# Nanobody mutations against a Hymenobacteraceae transporter

The target is a transporter from Hymenobacteraceae, possibly a single domain of it.

Target sequence: MAQDELPEMKTDRPDQTESSSIVPRRTVQLETGFFFQKDTQGDTELKSHAYPTALLRVGVLKNVELLFLAAYRDSVIQKNDRRKLQGMGPLSVGAKVKLWNESGWRPEAALLFRVLLPTGNRQFRPANPEPHMRLNLSHQLTDKMELAYNLVHGWADGYSVPGYTASLSYEVHDKISVFGEVFGSKEEGEKAGHQADAGILFLVLPNLQLDVAVGTRLNAAAPDYFVTSGISVRLPH

Starting nanobody, numbered sequentially along the chain: QVQLVETGGGLVQPGGSLRLSCTASGFTIGRTFMTWYRQAPGKQRELVAVIVSSTIPFNYTDSVRGRFTISRDNTKNMVYLQMNSLKPEDTAVYYCNVPKYNSWGQGTQVTVSS

A model of the two together, with the target as the first chain:
Amino acid sequence: MAQDELPEMKTDRPDQTESSSIVPRRTVQLETGFFFQKDTQGDTELKSHAYPTALLRVGVLKNVELLFLAAYRDSVIQKNDRRKLQGMGPLSVGAKVKLWNESGWRPEAALLFRVLLPTGNRQFRPANPEPHMRLNLSHQLTDKMELAYNLVHGWADGYSVPGYTASLSYEVHDKISVFGEVFGSKEEGEKAGHQADAGILFLVLPNLQLDVAVGTRLNAAAPDYFVTSGISVRLPH
Amino acid sequence: QVQLVETGGGLVQPGGSLRLSCTASGFTIGRTFMTWYRQAPGKQRELVAVIVSSTIPFNYTDSVRGRFTISRDNTKNMVYLQMNSLKPEDTAVYYCNVPKYNSWGQGTQVTVSS
Repeated sequence: MAQDELPEMKTDRPDQTESSSIVPRRTVQLETGFFFQKDTQGDTELKSHAYPTALLRVGVLKNVELLFLAAYRDSVIQKNDRRKLQGMGPLSVGAKVKLWNESGWRPEAALLFRVLLPTGNRQFRPANPEPHMRLNLSHQLTDKMELAYNLVHGWADGYSVPGYTASLSYEVHDKISVFGEVFGSKEEGEKAGHQADAGILFLVLPNLQLDVAVGTRLNAAAPDYFVTSGISVRLPH
Repeated sequence: QVQLVETGGGLVQPGGSLRLSCTASGFTIGRTFMTWYRQAPGKQRELVAVIVSSTIPFNYTDSVRGRFTISRDNTKNMVYLQMNSLKPEDTAVYYCNVPKYNSWGQGTQVTVSS
């Protein structure tokens, strides 16, 4: 008997907008990569590396996936002296649930809930679990153009952190897509930080993707810039 | 108006411990970089520790690695420097600083002697 045809692989990497798609039941999708960010505040510079970042998405039900996110971190603070800190970062665990499909003007929607656990090396772990919720929405504007956006709310250290993302992607060739994105967040009592980024996705095989993205601040409240590149694979394909 | 006030300094014997506190007002600490500096008599001010989130403390000088820990409590809008196994060379005025606003506290004296 033939195996059910799987939908085309859709990743959450490399943009900040998470997809409204669920990984198919009984499949596993690994999205891994390298991340670098520079954040300068006054005379202090933080360079953050993660190699790898790893997002494991497991299709458990038709409309439900589980998510596991972890990274090995290498962070460098520069003032007069340079100091390094490296080790396993904390684990995030969560679920994404499909709410409904796109219909007319109604976007496709999924709800994501995850929590950053106080795990990993002591120097990278949060003091308390940090919950995070996203409403993931998308519109297929044309057969080659998609608008996706998230409403984001996180909780950390006794305060809430609302945020947003919006991404417009375009299929320039049958194996190549590009995107542009804006995103931001606001900590209570601080100015909202806003960033923009763009990237390229190469679907090398139906179940294998390479990607790269670069981002930059839109205002002084946000980190300077970031670069990421990665590989995503779904099994079985 | 951004203000930082250090407390917790004092006289302590070698091998002892102190916990310095820095109270921030006029801004929410959040994910703002917060730093501790110290200045010993006749020496240049030196960076002791930086914290960039509740979970990533950096100790900047090798002489304090493993002995000093920076932490914060965002619900109280405070940053701490836990100082263990104190040595006479740790004697200095300790300052809290927020790089984003280039703001400094008045400092708190720590004296380590028998």

All structures and changes in binding described here come from prediction, not measurement.

## Step 1: T28P + T55F + Y101R

Binder T28, T55 and Y101 hydrogen-bond to the target's E188 backbone, F124 backbone and E190, respectively. What happens when all are replaced?

Computed binding goes down sharply, and the model cannot place the variant reliably. Losing the hydroxyl groups may contribute. The starting design remains the current lead.

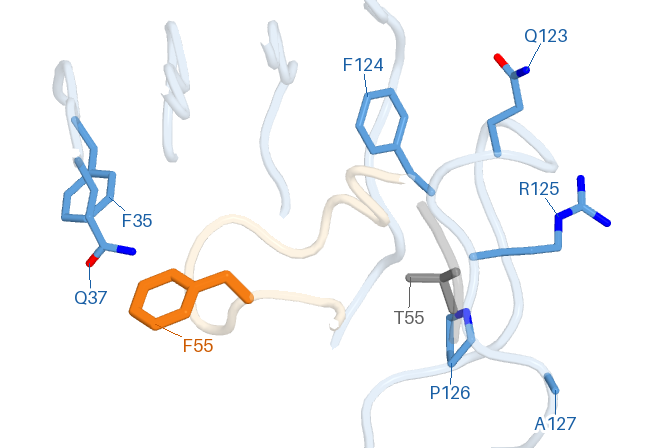
T55F overlaid on the earlier pose near target F124, R125 and P126, with the old side chain gray, the new one orange and target residues blue. These views use one predicted model apiece and draw its polar contacts as dashes; the text follows the consensus of the predictions, so the two can differ.

## Step 2: R31N + F33W + I56F

Binder R31 forms a salt bridge with target E187, F33 rests on target D39, Q41, T44 and L46, and I56 touches target F124. How does this combination fare?

It is predicted to impair binding and is dropped. The nanobody docks differently: N31 hydrogen-bonds to E187 without a salt bridge, and F56 moves to target H132 and V152. The larger rings may not fit the original pose.

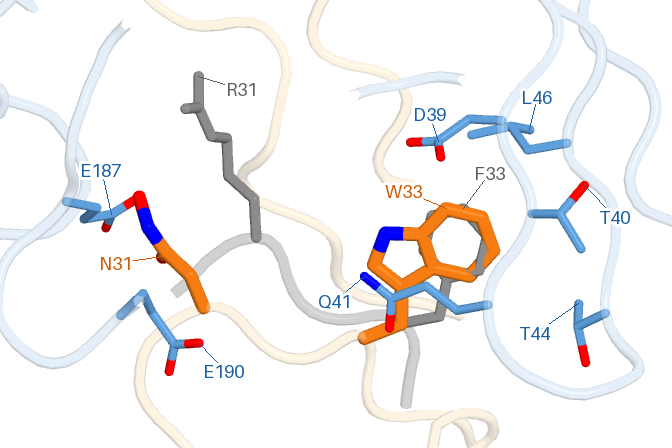
F33W and R31N with target D39, Q41, T44, L46 and E187.

## Step 3: V52T + I56L + K100R

In the binder's CDR2, V52 touches target L46 and I56 touches target F124, while K100 in CDR3 pairs with target E190. Do conservative mutations matter?

Predicted binding is improved, making this the current lead. T52 keeps L46, and L56 adds target Q123. R100 trades the salt bridge for hydrogen bonds to target Q41 and the A220 backbone, while binder R31 gains one to the target's S185 backbone. Arginine's broad, hydrogen-donating tip plausibly suits these partners.

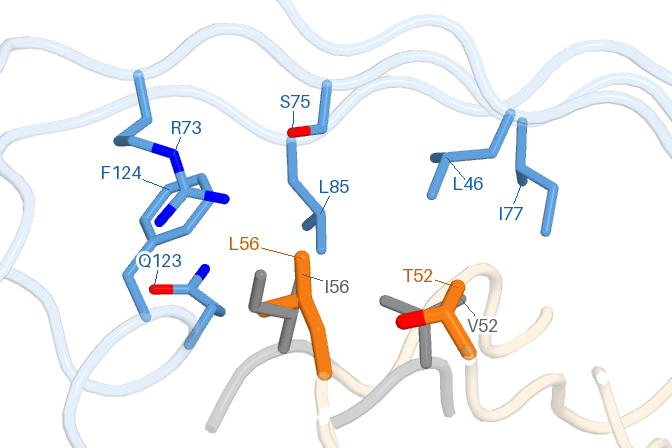
I56L and V52T with target L46, Q123 and F124.

## Step 4: R31S + T32L + T52V

Binder R31 now bonds to target Q41, S185, E190 and K191. Binder T32 grazes Q41, and T52 lies against target L46. Which way does the prediction move?

The variant is expected to be a weaker binder and is set aside. The pose shifts, with L32 meeting E190 and V52 adding target I77. S31 bonds only to target E187, probably being too short to span arginine's network.

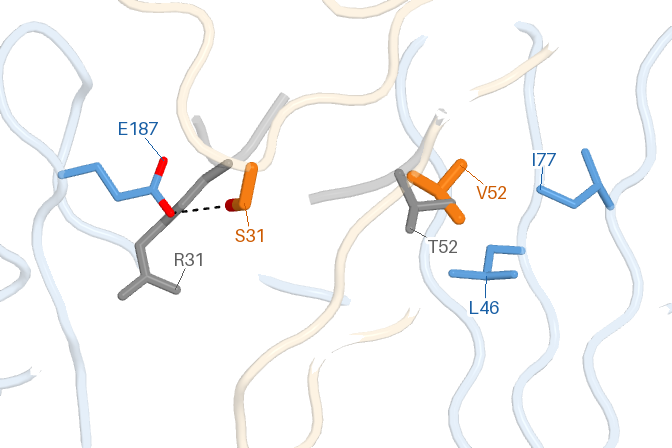
R31S and T52V near target L46, I77 and E187, with the old binder overlaid on the new pose.

## Step 5: R31M + L56K + R100Y

Binder R31 reaches target S185 and E190, L56 covers target Q123 and F124, and R100 links target Q41 and A220. What follows from exchanging them?

By the model, this variant is far less likely to bind, so the current lead stands. No trustworthy pose emerges. Removing both arginines while putting a charge beside F124 could be responsible.

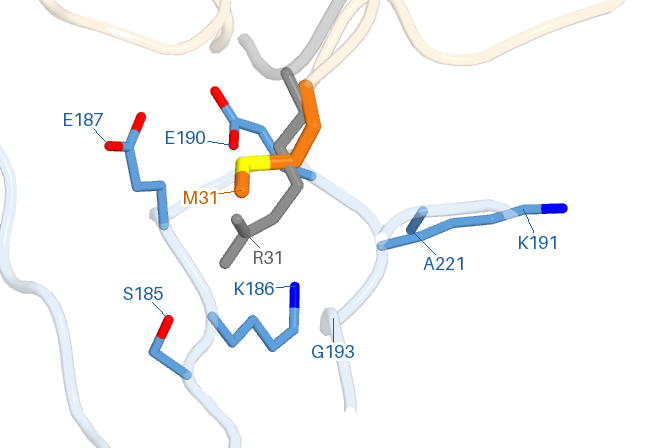
R31M with target S185, E187, E190 and K191.

## Step 6: T32N + T55N + P57T

Binder T32 brushes target Q41, P57 brushes target L85 and Q123, and T55 no longer has a steady partner. Do such peripheral positions count?

Computed binding goes up, and all three mutations are carried forward. The new residues still touch the target only lightly, although binder Y60 gains packing against target D81. The contacts offer no clear explanation.

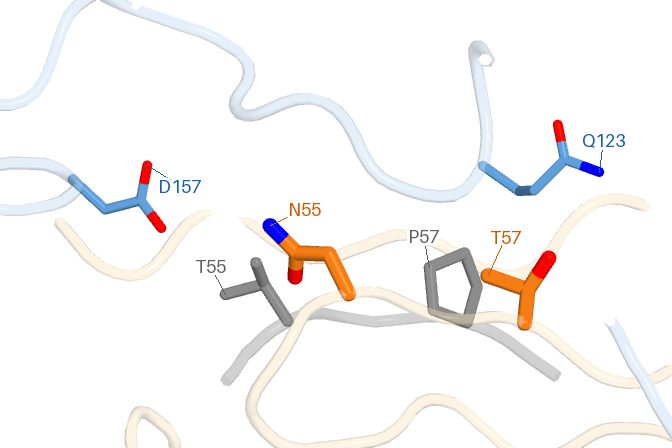
P57T and T55N with target Q123 and D157.

## Step 7: F27I + T28R + V50I

Binder F27 makes no lasting contact, T28 sits against target G189 and E190, and V50 meets target I77. What do these mutations bring?

They are predicted to improve binding, and the variant becomes the current lead. R28 forms a salt bridge with E190 and a hydrogen bond to the G189 backbone. I50 extends to target K79, which binder T35 releases, while I27 has no steady partner. Charge pairing and fuller packing may both help.

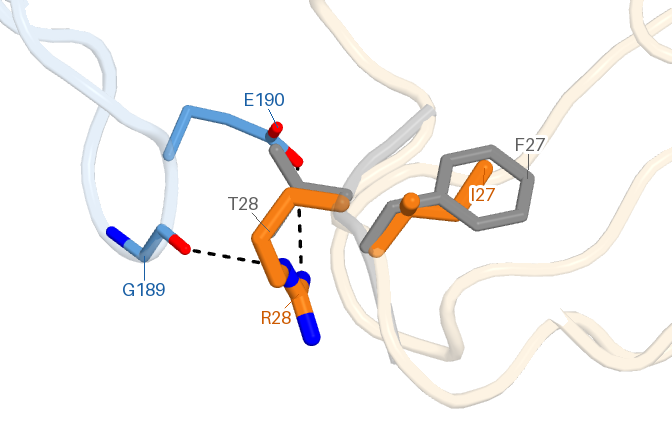
T28R and F27I near target G189 and E190, with the old binder overlaid on the new pose.

## Step 8: G30S + R31K + R100I

Binder G30 bonds through its backbone to target E190, R31 holds the target's S185 and K191 backbones, and R100 bonds to target Q41 and A220. How does the model respond?

Predicted binding is greatly reduced, and the mutations are discarded. S30 bonds to target E187 instead, K31 loses S185 and K191, and I100 merely rests on Q41. Positive charge alone seems insufficient at position 31.

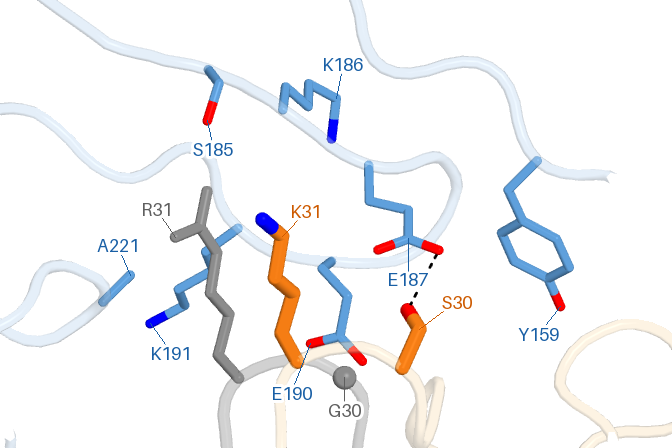
R31K and G30S with target S185, E187, E190 and K191.

## Step 9: I29D + N32K + T57S

Binder I29, N32 and T57 lightly touch target E190, Q41 and L85, respectively. What is the effect of adding charges and trimming a side chain?

A weaker binder is expected, so nothing is kept. K32 gains a salt bridge to E190, but D29 brings a like charge near that glutamate, and binder R31 loses its bond to target S185. These costs may outweigh the new pairing.

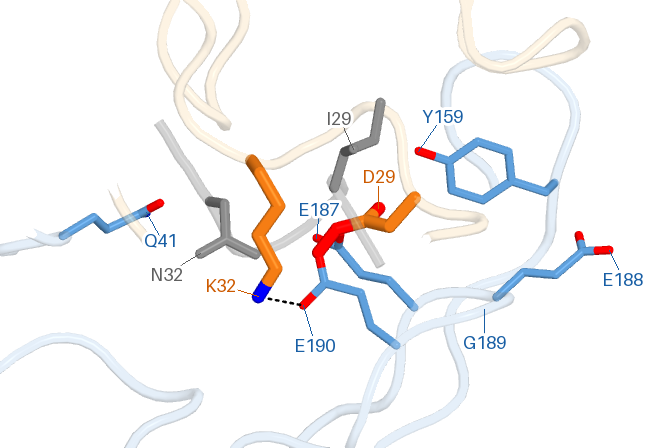
I29D and N32K with target Q41, E187 and E190.

## Step 10: R31Y + F33D + P99H

Binder R31 bonds to target Q41, S185 and K191, F33 covers target D39, Q41, T44 and L46, and P99 leans on T44. How do the replacements compare?

Computed binding falls steeply, with no dependable pose, and the current lead stays. Besides the loss of arginine's bonds, a likely problem is swapping a packing ring for a negative charge near D39.

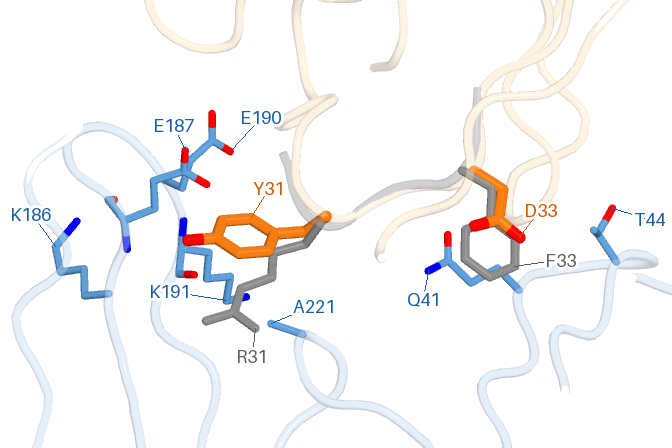
R31Y and F33D overlaid on the earlier pose near target Q41, T44 and E190.

## Step 11: I29S + R31T + P99L

Binder I29 skims target E190, R31 reaches target S185 and K191, and P99 contacts target T44. Where do these mutations leave the design?

It is less likely to bind, by the model, and is not retained. L99 preserves the T44 contact, but T31 bonds to E190 in place of S185 and K191, and binder Y37 loses packing on target K79. Arginine's reach again appears hard to replace.

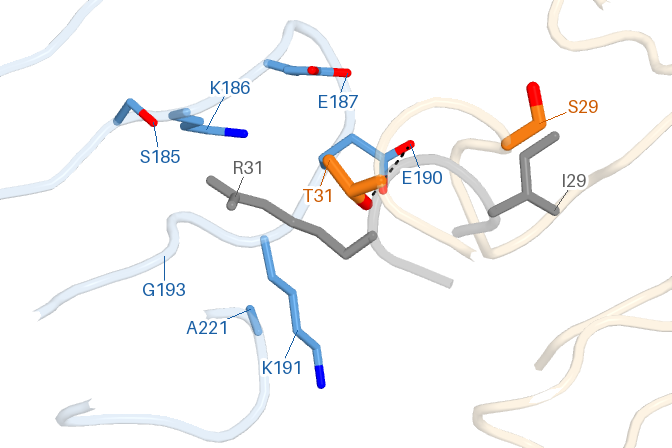
R31T and I29S with target S185, E190 and K191.

## Step 12: I50E + N59M + R100K

Binder I50 lies against target I77 and K79, N59 bonds through its backbone to target R83, and R100 bonds to target Q41 and A220. What does this set do?

It is predicted to impair binding severely and is dropped. The pose shifts, and E50 pairs with K79 but leaves I77. M59 exchanges its hydrogen bond for packing, and K100 loses both of arginine's partners as hydrogen bonds. The new salt bridge apparently cannot compensate.

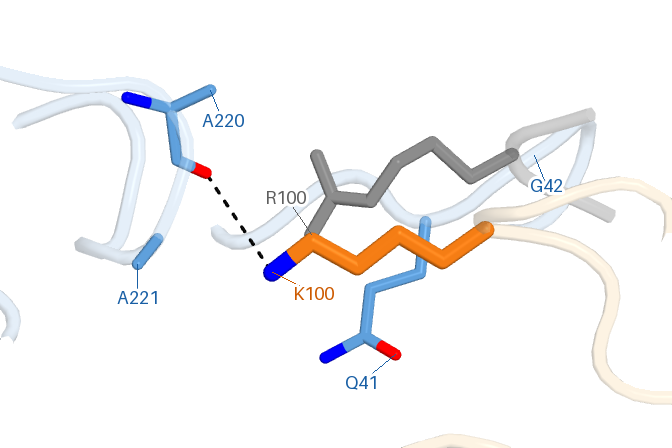
R100K with target Q41, G42, A220 and A221.

## Step 13: G30L + N32G + N59D

Binder G30 and N59 use their backbones to bond to target E190 and R83, while N32 grazes target Q41. Do the side chains here make a difference?

Predicted binding is much reduced, leaving the current lead in place. The contacts do not explain it, since they persist and L30 even adds packing on E190. Moving a glycine within CDR1 may strain the loop.

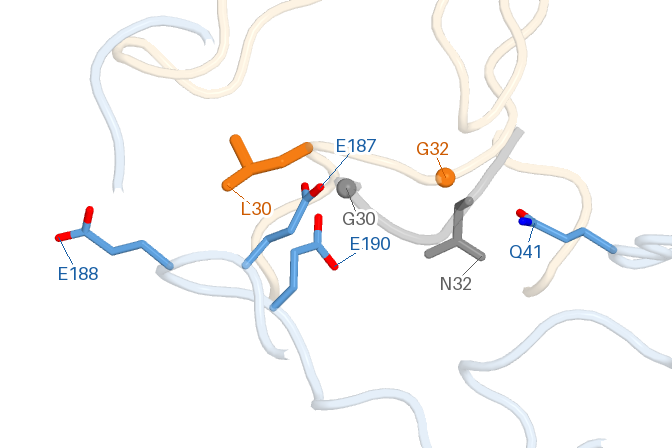
G30L and N32G with target Q41, E187 and E190.

## Step 14: S53D + N55Y + P99V

Binder S53 just reaches target D39 and Q41, N55 skims target D157, and P99 sits on target T44. How does this variant perform?

It is expected to be a far weaker binder and is not kept. Y55 hydrogen-bonds to D157, but D53 lies near the like-charged D39, which binder F33 no longer covers. V99 makes only glancing contacts. Repulsion and looser packing are plausible causes.

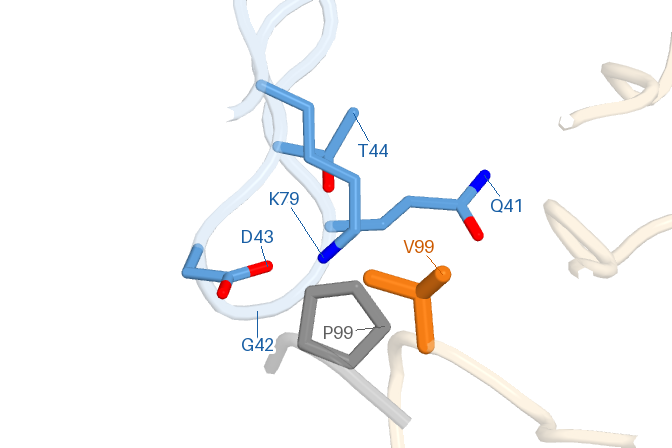
P99V with target Q41, G42, D43, T44 and K79.

## The resulting design

The best design comes from step 7 and carries F27I + T28R + T32N + V50I + V52T + T55N + I56L + P57T + K100R. It is predicted to bind far better than the start, with a confidently modelled interface.

Final sequence: QVQLVETGGGLVQPGGSLRLSCTASGIRIGRNFMTWYRQAPGKQRELVAIITSSNLTFNYTDSVRGRFTISRDNTKNMVYLQMNSLKPEDTAVYYCNVPRYNSWGQGTQVTVSS

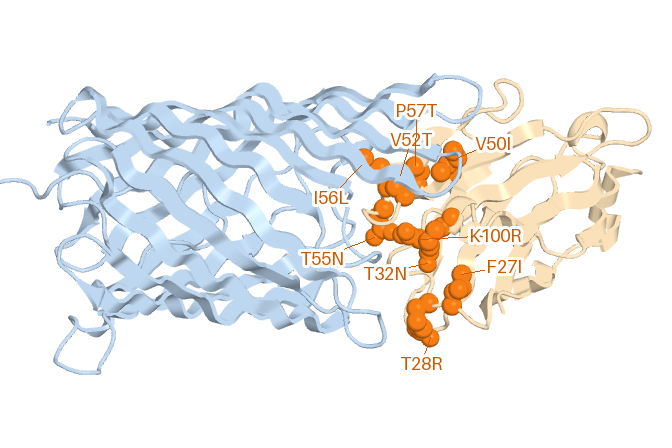
The final complex, with the target pale blue, the binder pale orange and side chains that differ from the start as orange spheres.

## What this target wants

Because mutations always came in groups, preferences at single positions are inferences.

The predictions favor arginine at binder 31, bonding to the target's S185 and K191 backbones, and at binder 100, linking target Q41 and A220. Every variant that removed either arginine fared worse, including those with lysine. Arginine at binder 28 complements the target's acidic loop at E190.

Along the target's strands, the predictions favor uncharged packing: binder F33 and P99 around target T44, T52 and F58 on target L46, and I50 on target I77 and K79. Binder L56 covers target F124. The binder's framework also contributes, with Y37 and L47 at target K79, Y60 at target D81 and R83, and N74 and T75 at target Y159, though these positions were never varied.

The predictions favor keeping binder G30 and avoiding acidic side chains near target D39 and E190. They also argue against buying a new salt bridge at the cost of established packing or backbone hydrogen bonds.